Substitutions in an antibody Fv against a Nocardioides anti-anti-sigma factor

The target is an anti-anti-sigma factor from Nocardioides: MDEKPYAAAYDADQQVLFVAGSVDELAGPVFREDLAKHTGQHTASLVVDLSDVEFFPSLAVGVLAVAMRQCREAGAEIEVRAREGGIVARVLTICALPYTELPAT

The starting Fv, with heavy (H:) and light (L:) chains each numbered sequentially, is: VH: QVQLVQSGAEVKKPGASVKVSCKASGYTFTDYDINWMRQAPGQGLEWMGWIDPEDGETTYADKFQGRVTFTLDTSISTAYMELSRLRSDDTAVYYCARLLNFFEKKLLTKWGQGTLVTVSS VL: DVVMTQSPLSLPVTLGQPASISCRSSQSLVSSRGFTLLHWYLQKPGQSPQLLIYLVSVRAWGVPDRFSGSGSGTDFTLKISRVEAEDVGVYYCMQALQTPYTFGQGTKLEIK

Here is the predicted structure of the unmutated complex.
């Protein structure tokens, strides 16, 4: 049994959406809805922490990129965080999406 | 806004008990554990334990096992800490804080304002 | 229990100068997922503690970038590049790897 399905938790005090597991084809729509919900439909800023994400395919990159653009157009910002040297950081670098590295242990 | 509002200061005699309340607002109460810490005057912070509001499970630091009880009233989003058989070295400010626990990211993200409990004869 | 040891315990600093606080744990704080569960809290005078830095080096929401954290395994450092008057208070490191969660003794930062 896979232990790493898509999971997310929002902390209103830190304004962070923590994401974990696999953002696969089934999770893509949920990821999009979580981003929309916690940005107030792309009008408020949000930190998106992807440091526990294990699979982040082109679909997930597309969902994230669209949300980042929509927030920027509304005067808000999504700040993306990823593990230094991790899979998500590599994917975001290849796709030329900005992110803040979280230091490796 | 996330808030944890604690009950007011208490003065107690040795041997008594005290019950401190911690009312949460601005988030889903059952999504975060409530932790209790204390801080004696001029001293550092000491963790006392936690309660999971989802199922009421508790963990107490060994030092307080048998003297402290954590309870909840989820209908009013409130946690309680009761410390019994008080002695003078229990004089401290008692804090509640909520713990975010997400895939081993364990963060005390918001603290209550603190409740001074003074134990004197 | 994991023992957390801070130094110095008292840190007078001239306004505008850097400050550095050391924290050492009695065992590694690295979790099975590779996160180091070391956090820093600031308790300003008359206030409850507030989260300052989590997971060694991640600034909490609203924390200015003059604060930075570093370290690995058992040795950690909090730095303030230029101390301001509002930075006065007691700084605590905390481990959240295992219960009981434990704090350092605190470092009281004061303006000279």
């Amino acid at each position: 049994m896979d232990e790493k399905p898509y999971a997310a938790a929002y902390d209103a005090d830190q304004q962070v959406l923590f994401v974990a597991g696999s953002v696969d084809e089934l999770a893509g729509p949920v990821f999009r809805e979580d981003l929309a919900k916690h940005t107030g439909q792309h009008t408020a800023s949000l930190v998106v922490d992807l440091s526990d994400v294990e699979f982040f395919p082109s679909l997930a990159v597309g969902v994230l990129a669209v949300a980042m653009r929509q927030c920027r157009e509304a005067g808000a910002e999504i700040e993306v965080r990823a593990r230094e040297g991790g899979i998500v950081a590599r994917v975001l670098t290849i796709c030329a999406l900005p992110y803040t590295e979280l230091p490796a242990t | 806004q996330v808030q944890l509002v604690q009950s007011g200061a208490e003065v107690k005699k040795p041997g008594a008990s005290v019950k401190v309340s911690c009312k949460a607002s601005g988030y889903t109460f059952t999504d975060y554990d409530i932790n209790w810490m204390r801080q004696a005057p001029g001293q550092g912070l000491e963790w006392m334990g936690w309660i999971d509001p989802e199922d009421g499970e508790t963990t107490y630091a060994d030092k307080f096992q048998g003297r402290v009880t954590f309870t909840l009233d989820t209908s009013i989003s409130t946690a309680y800490m009761e410390l019994s058989r008080l002695r003078s070295d229990d004089t401290a400010v008692y804090y509640c804080a909520r713990l975010l626990n997400f895939f081993e990211k364990k963060l005390l993200t918001k603290w209550g304002q603190g409740t001074l409990v003074t134990v004197s004869s | 229990d994991v023992v957390m040891t801070q130094s110095p315990l008292s840190l007078p600093v001239t306004l505008g100068q850097p400050a550095s606080i050391s924290c050492r744990s009695s065992q590694s704080l690295v979790s099975s997922r590779g996160f180091t569960l070391l956090h820093w809290y600031l308790q300003k005078p008359g206030q409850s503690p507030q989260l300052l830095i989590y997971l060694v080096s991640v600034r909490a929401w609203g924390v200015p970038d003059r604060f930075s954290g570093s370290g690995s395994g058992t040795d950690f450092t909090l730095k303030i590049s230029r101390v301001e008057a509002e930075d006065v208070g007691v700084y605590y490191c905390m481990q959240a790897l295992q219960t009981p969660y434990t704090f350092g003794q605190g470092t009281k930062l004061e303006i000279k």

All structures and outcomes here are computed predictions, untested by experiment.

The first variant carries L:R33E, a charge reversal in CDR-L1. The starting design, the initial baseline, has no reliably modelled binding pose, so the arginine's partners are unknown. Predicted affinity is lower. The variant cannot be placed reliably either, so contacts offer no explanation.

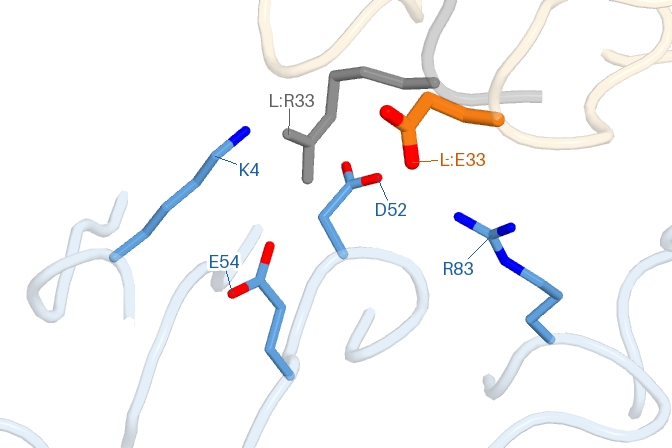
L:R33E near target K4, D52, E54 and R83, with the old side chain gray, the new one orange and target residues blue. Throughout, dashed lines are the polar contacts of just the one model drawn; the text counts only contacts that most of the models share.

Next, L:G34R replaces the neighboring glycine, whose contacts are equally unknown. Predicted binding is greatly improved, and this variant becomes the baseline. A defined complex emerges, in which the backbone of L:R34 hydrogen bonds to target R83 and T105. Replacing flexible glycine may steady the loop, although the particular side chain may matter too.

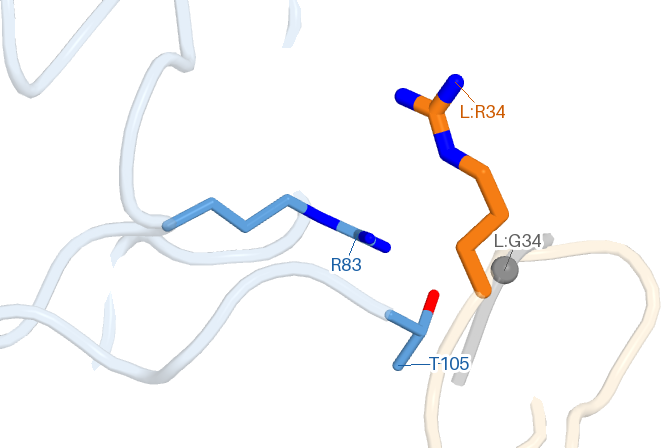
L:G34R with target R83 and T105.

In CDR-H3, H:T109Q lengthens a residue that hydrogen bonds to target D11 and rests against D11 and Q14. The variant is expected to be a much weaker binder. Its pose is uncertain, perhaps because glutamine cannot fit where the compact, branched threonine does.

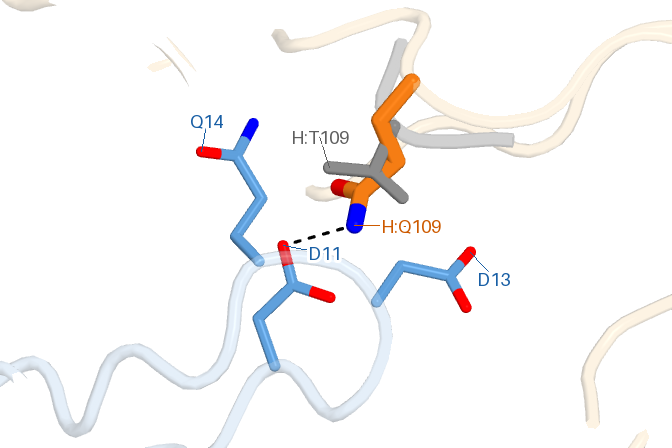
H:T109Q with target D11, D13 and Q14.

L:F35N puts a small amide in place of a ring lying against target S51, D52 and R83. This is predicted to impair binding severely. No dependable pose remains, suggesting that the ring's broad surface helps seat CDR-L1.

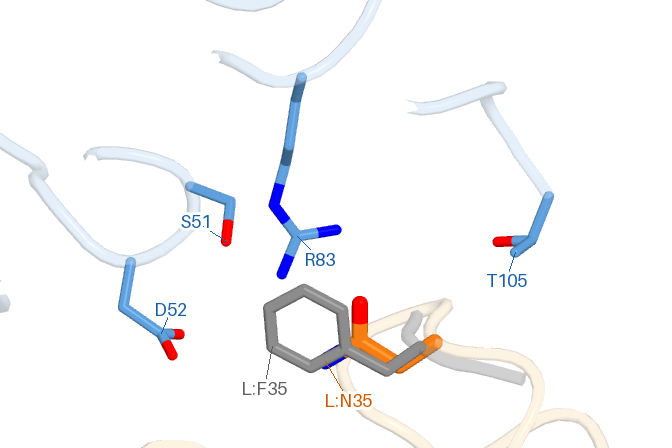
L:F35N overlaid on the baseline pose, with target S51, D52, R83 and T105.

L:F35Y adds a hydroxyl to the same ring, beside target S51, D52 and R83. Predicted affinity is higher, and the substitution joins the baseline. Tyrosine still lies against D52 and R83 and now hydrogen bonds to both. An aromatic ring with a polar tip seems to suit this charged patch, outweighing the loss of hydrogen bonds from H:K105 to target S51 and from the L:R34 backbone to target R83.

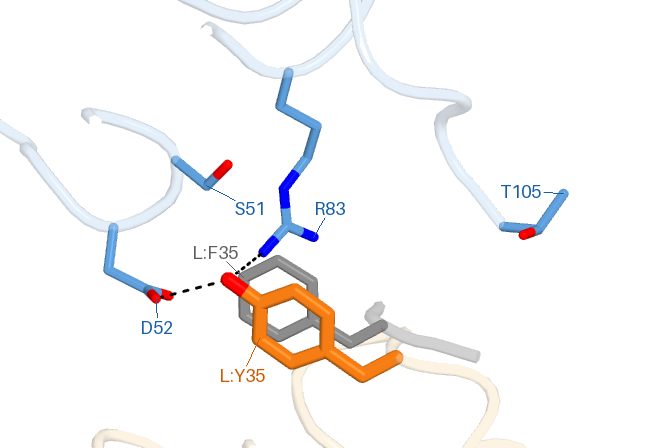
L:F35Y with target S51, D52, R83 and T105.

H:N101E introduces a negative charge at a CDR-H3 position with no persistent target contact. Predicted binding is essentially unchanged, and the baseline stands. The glutamate finds no partner either. Shifts elsewhere may cancel out: H:Y32 and H:L100 engage target D11 as H:T109 releases it.

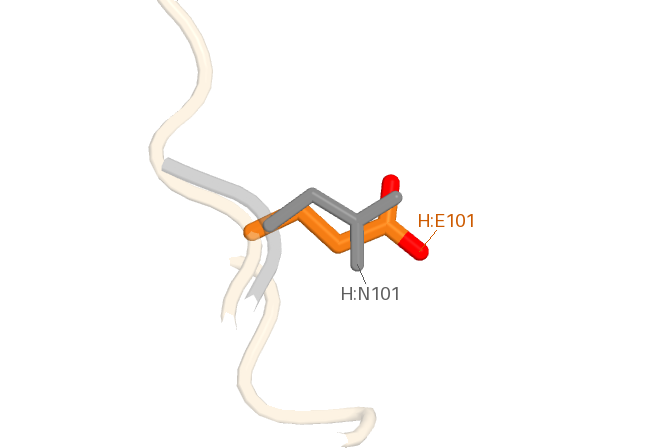
H:N101E, with no target residue near enough to show.

The next variant combines H:R98Y and H:L100Y. The arginine forms a salt bridge with target D11, and the leucine touches target F18. The pair is predicted to bind far worse. Both tyrosines make contacts, H:Y98 with target D11 and D13, and H:Y100 with A9, Y10, D11 and F18. However, the salt bridge is gone, and H:F102 loses target A7, A8 and F18. The new contacts apparently cannot replace the old, though neither substitution can be blamed alone.

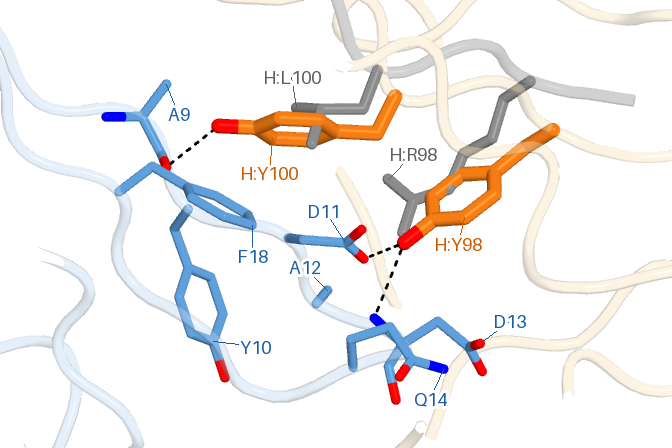
H:R98Y and H:L100Y with target A9 through Q14 and F18.

H:F102L changes a ring that spans target A7, A8, A9, F18, V19 and A20. Predicted binding is sharply reduced. The Fv no longer settles into a clear position, and the likely reason is that leucine fits this nonpolar strand surface less well than a flat ring.

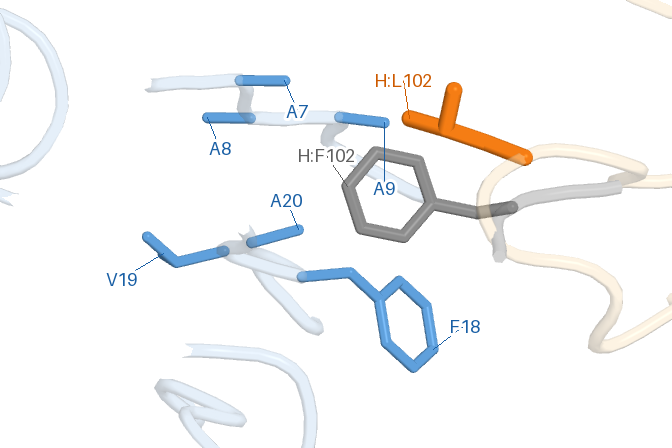
H:F102L with target A7 through A9 and F18 through A20.

H:Y32V and H:K110L are made together. The CDR-H1 tyrosine hydrogen bonds to the backbone of target Y10, while the lysine lies against target D13 and forms a salt bridge with it. The variant is expected to be a weaker binder. Valine makes no lasting contact, and leucine touches D13 without pairing with its charge. Either lost polar interaction could be responsible.

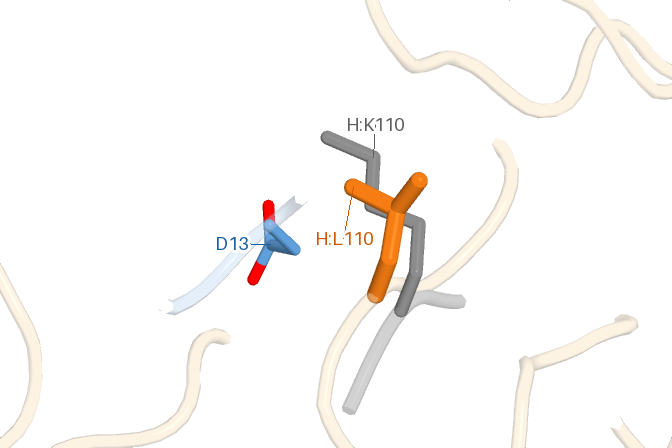
H:K110L with target D13.

L:R34H replaces an arginine that now sits near the similarly charged target R83. Predicted affinity is much lower, and the pose becomes uncertain. Any relief of repulsion is evidently insufficient, and merely avoiding glycine is not enough. The contacts do not reveal why arginine is preferred.

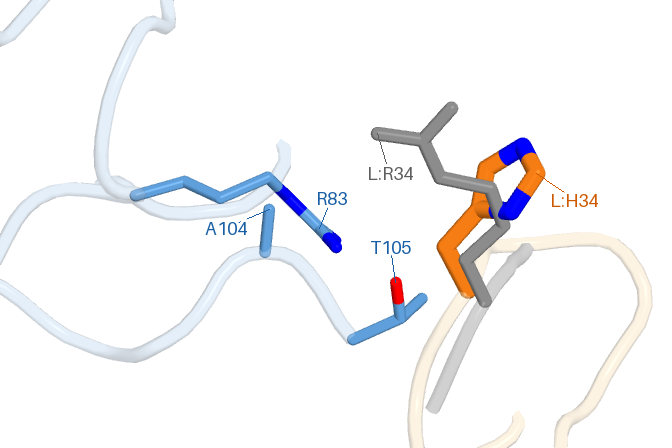
L:R34H with target R83, A104 and T105.

In CDR-L2, L:V58E alters a residue that only grazes target R81 and L102. The variant is predicted to bind much worse and has no well-defined pose. Such light contact explains little, though a carboxylate may be costly to shield from water beside L102.

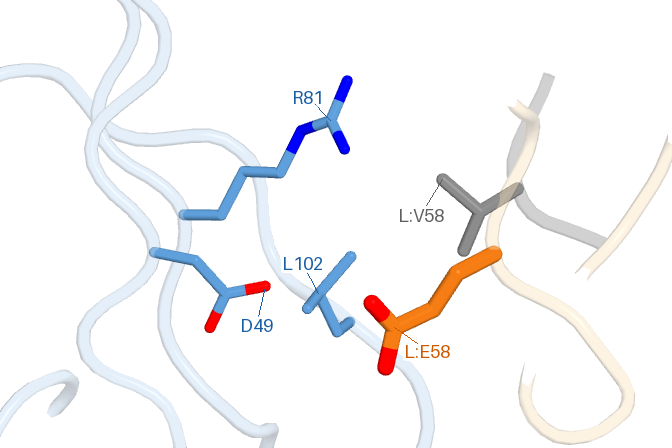
L:V58E with target D49, R81 and L102.

H:L100A shortens the leucine resting on target F18. This is predicted to impair binding greatly. Alanine makes no stable contact, and H:F102 leaves target A7, A8 and V19 while picking up D11. Since the variant containing H:L100Y also disturbs this ring, leucine may be the size that keeps it in place.

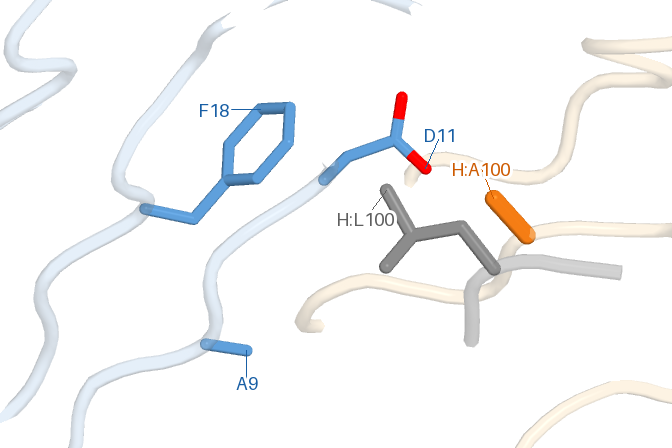
H:L100A with target A9, D11 and F18.

H:T109N revisits the threonine that hydrogen bonds to target D11 and touches D11 and Q14. Predicted binding is strongly reduced. Asparagine retains the hydrogen bond but loses the packing, and H:K110 no longer lies against target D13. Together with H:T109Q, this suggests that threonine's shape matters more than its hydrogen bond.

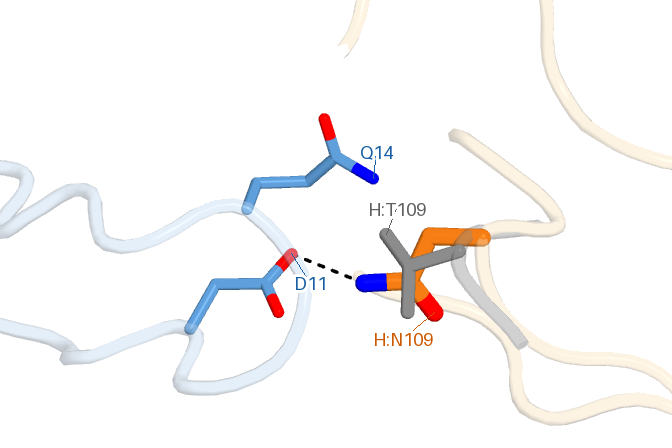
H:T109N with target D11 and Q14.

L:R33E is now made in the current baseline, where the arginine sits near target K4, forms a salt bridge with D52 and hydrogen bonds through its backbone to R83. Predicted affinity is far lower, with no reliable pose. Glutamate might complement K4, but facing D52 it probably turns attraction into repulsion.

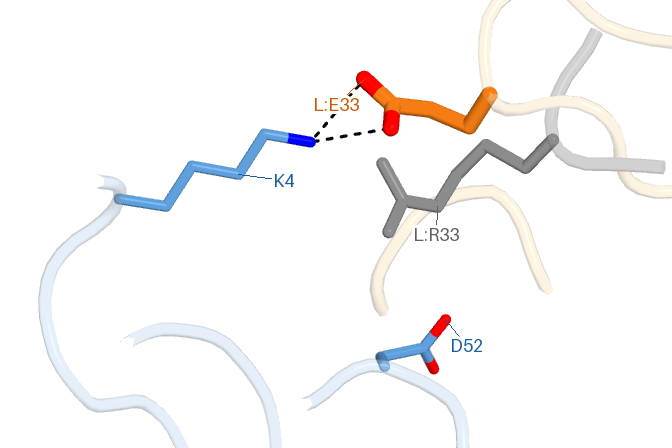
L:R33E with target K4 and D52.

Another variant pairs H:N101E with H:K106R, at positions that both lack persistent target contacts. It is predicted to bind better, and both substitutions enter the baseline. Neither new residue engages the target steadily, and H:T109 loses its hydrogen bond to target D11, so contacts do not explain the gain. Because H:N101E alone is neutral, the comparison points to H:K106R, either by itself or with the glutamate.

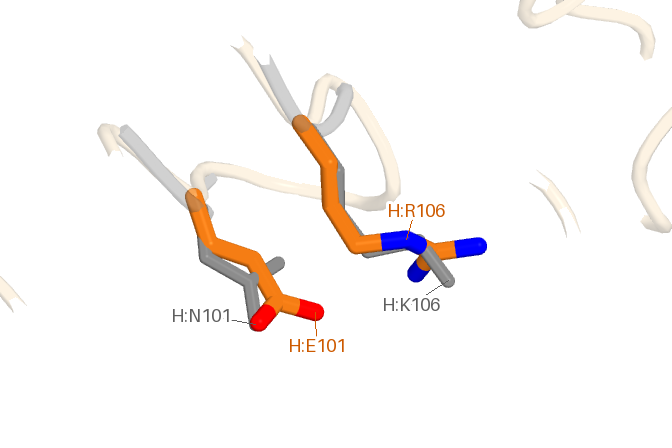
H:N101E and H:K106R, with no target residue near enough to show.

H:F102V puts a small branched residue in place of the ring covering target A7 through A9 and F18 through A20. Predicted binding is about the same, and the baseline keeps phenylalanine. Valine reaches only A9 and F18, but H:F103 gains target F18, H:V2 gains A12, and H:Y32 hydrogen bonds to D11. These adjustments may compensate in a way not seen with leucine in the earlier baseline.

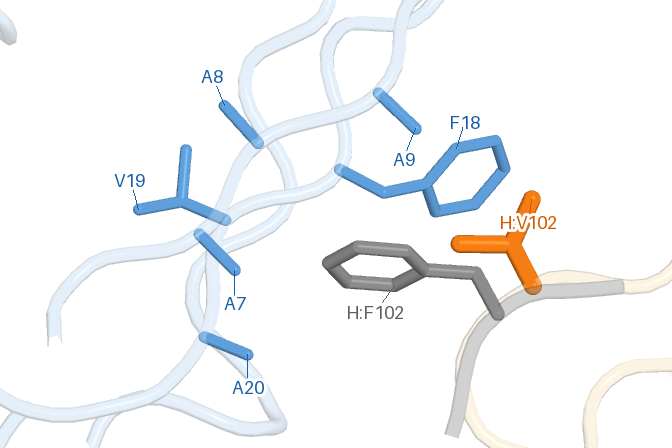
H:F102V with target A7 through A9 and F18 through A20.

H:K105Y replaces a lysine that lies along target F18 and forms a salt bridge with D52. The variant is expected to be a far weaker binder and cannot be positioned with confidence. Lysine plausibly serves both partners with its nonpolar stem and charged tip, a combination tyrosine lacks.

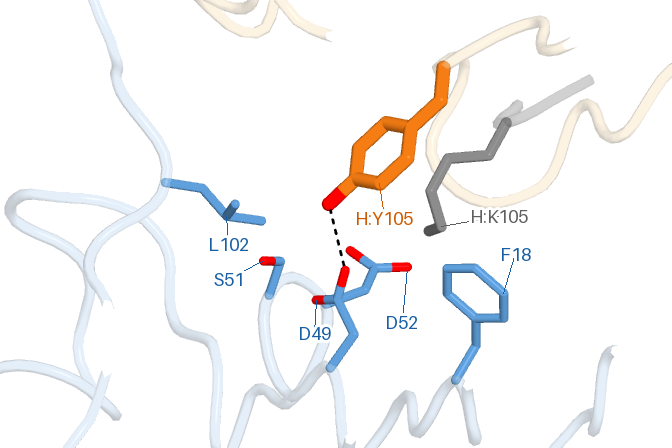
H:K105Y with target F18, D49, S51, D52 and L102.

H:Y32F and H:F102Y remove a hydroxyl from one ring and add one to another. In the baseline, the first hydrogen bonds to the backbone of target Y10, and the second covers the patch around target F18. Predicted binding is greatly reduced. H:F32 only brushes target D11, and H:Y102 retains just A9 and F18, although H:K105 gains bonds to target D49 and S51. The lost hydrogen bond, a hydroxyl on a nonpolar surface, or both may be responsible.

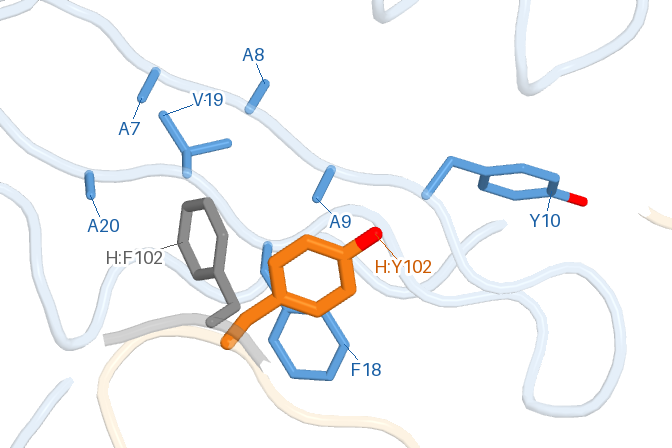
H:F102Y with target A7 through Y10 and F18 through A20.

The best design carries L:G34R, L:F35Y, H:N101E and H:K106R. It has a confidently modelled interface and far higher predicted affinity than the start: VH: QVQLVQSGAEVKKPGASVKVSCKASGYTFTDYDINWMRQAPGQGLEWMGWIDPEDGETTYADKFQGRVTFTLDTSISTAYMELSRLRSDDTAVYYCARLLEFFEKRLLTKWGQGTLVTVSS VL: DVVMTQSPLSLPVTLGQPASISCRSSQSLVSSRRYTLLHWYLQKPGQSPQLLIYLVSVRAWGVPDRFSGSGSGTDFTLKISRVEAEDVGVYYCMQALQTPYTFGQGTKLEIK

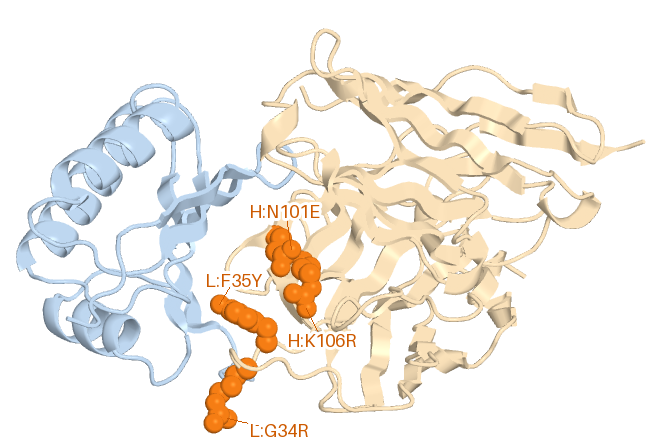
The final complex, with the target pale blue, the binder pale orange and side chains that differ from the start as orange spheres.

Against this target, the predictions favor nonpolar cover for the strands bearing A7 through A9 and F18 through A20, supplied by H:L100, H:F102 and H:F103. Valine is tolerated in place of H:F102, whereas leucine fares poorly. Around this patch they favor positive side chains facing target aspartates: H:R98 at D11, and H:K105 and L:R33 at D52. They also favor compact H:T109 against target D11, L:R34 in CDR-L1, and the polar ring of L:Y35 against target D52 and R83. H:Y32 and H:K110 appear worth keeping, although they, like H:R98, are changed only in paired substitutions.

The predictions disfavor glutamate in place of L:R33 or L:V58, amides in place of H:T109 or the ring at L:35, trimming H:L100, and trading salt bridges for bulky neutral side chains, even when these bring new contacts.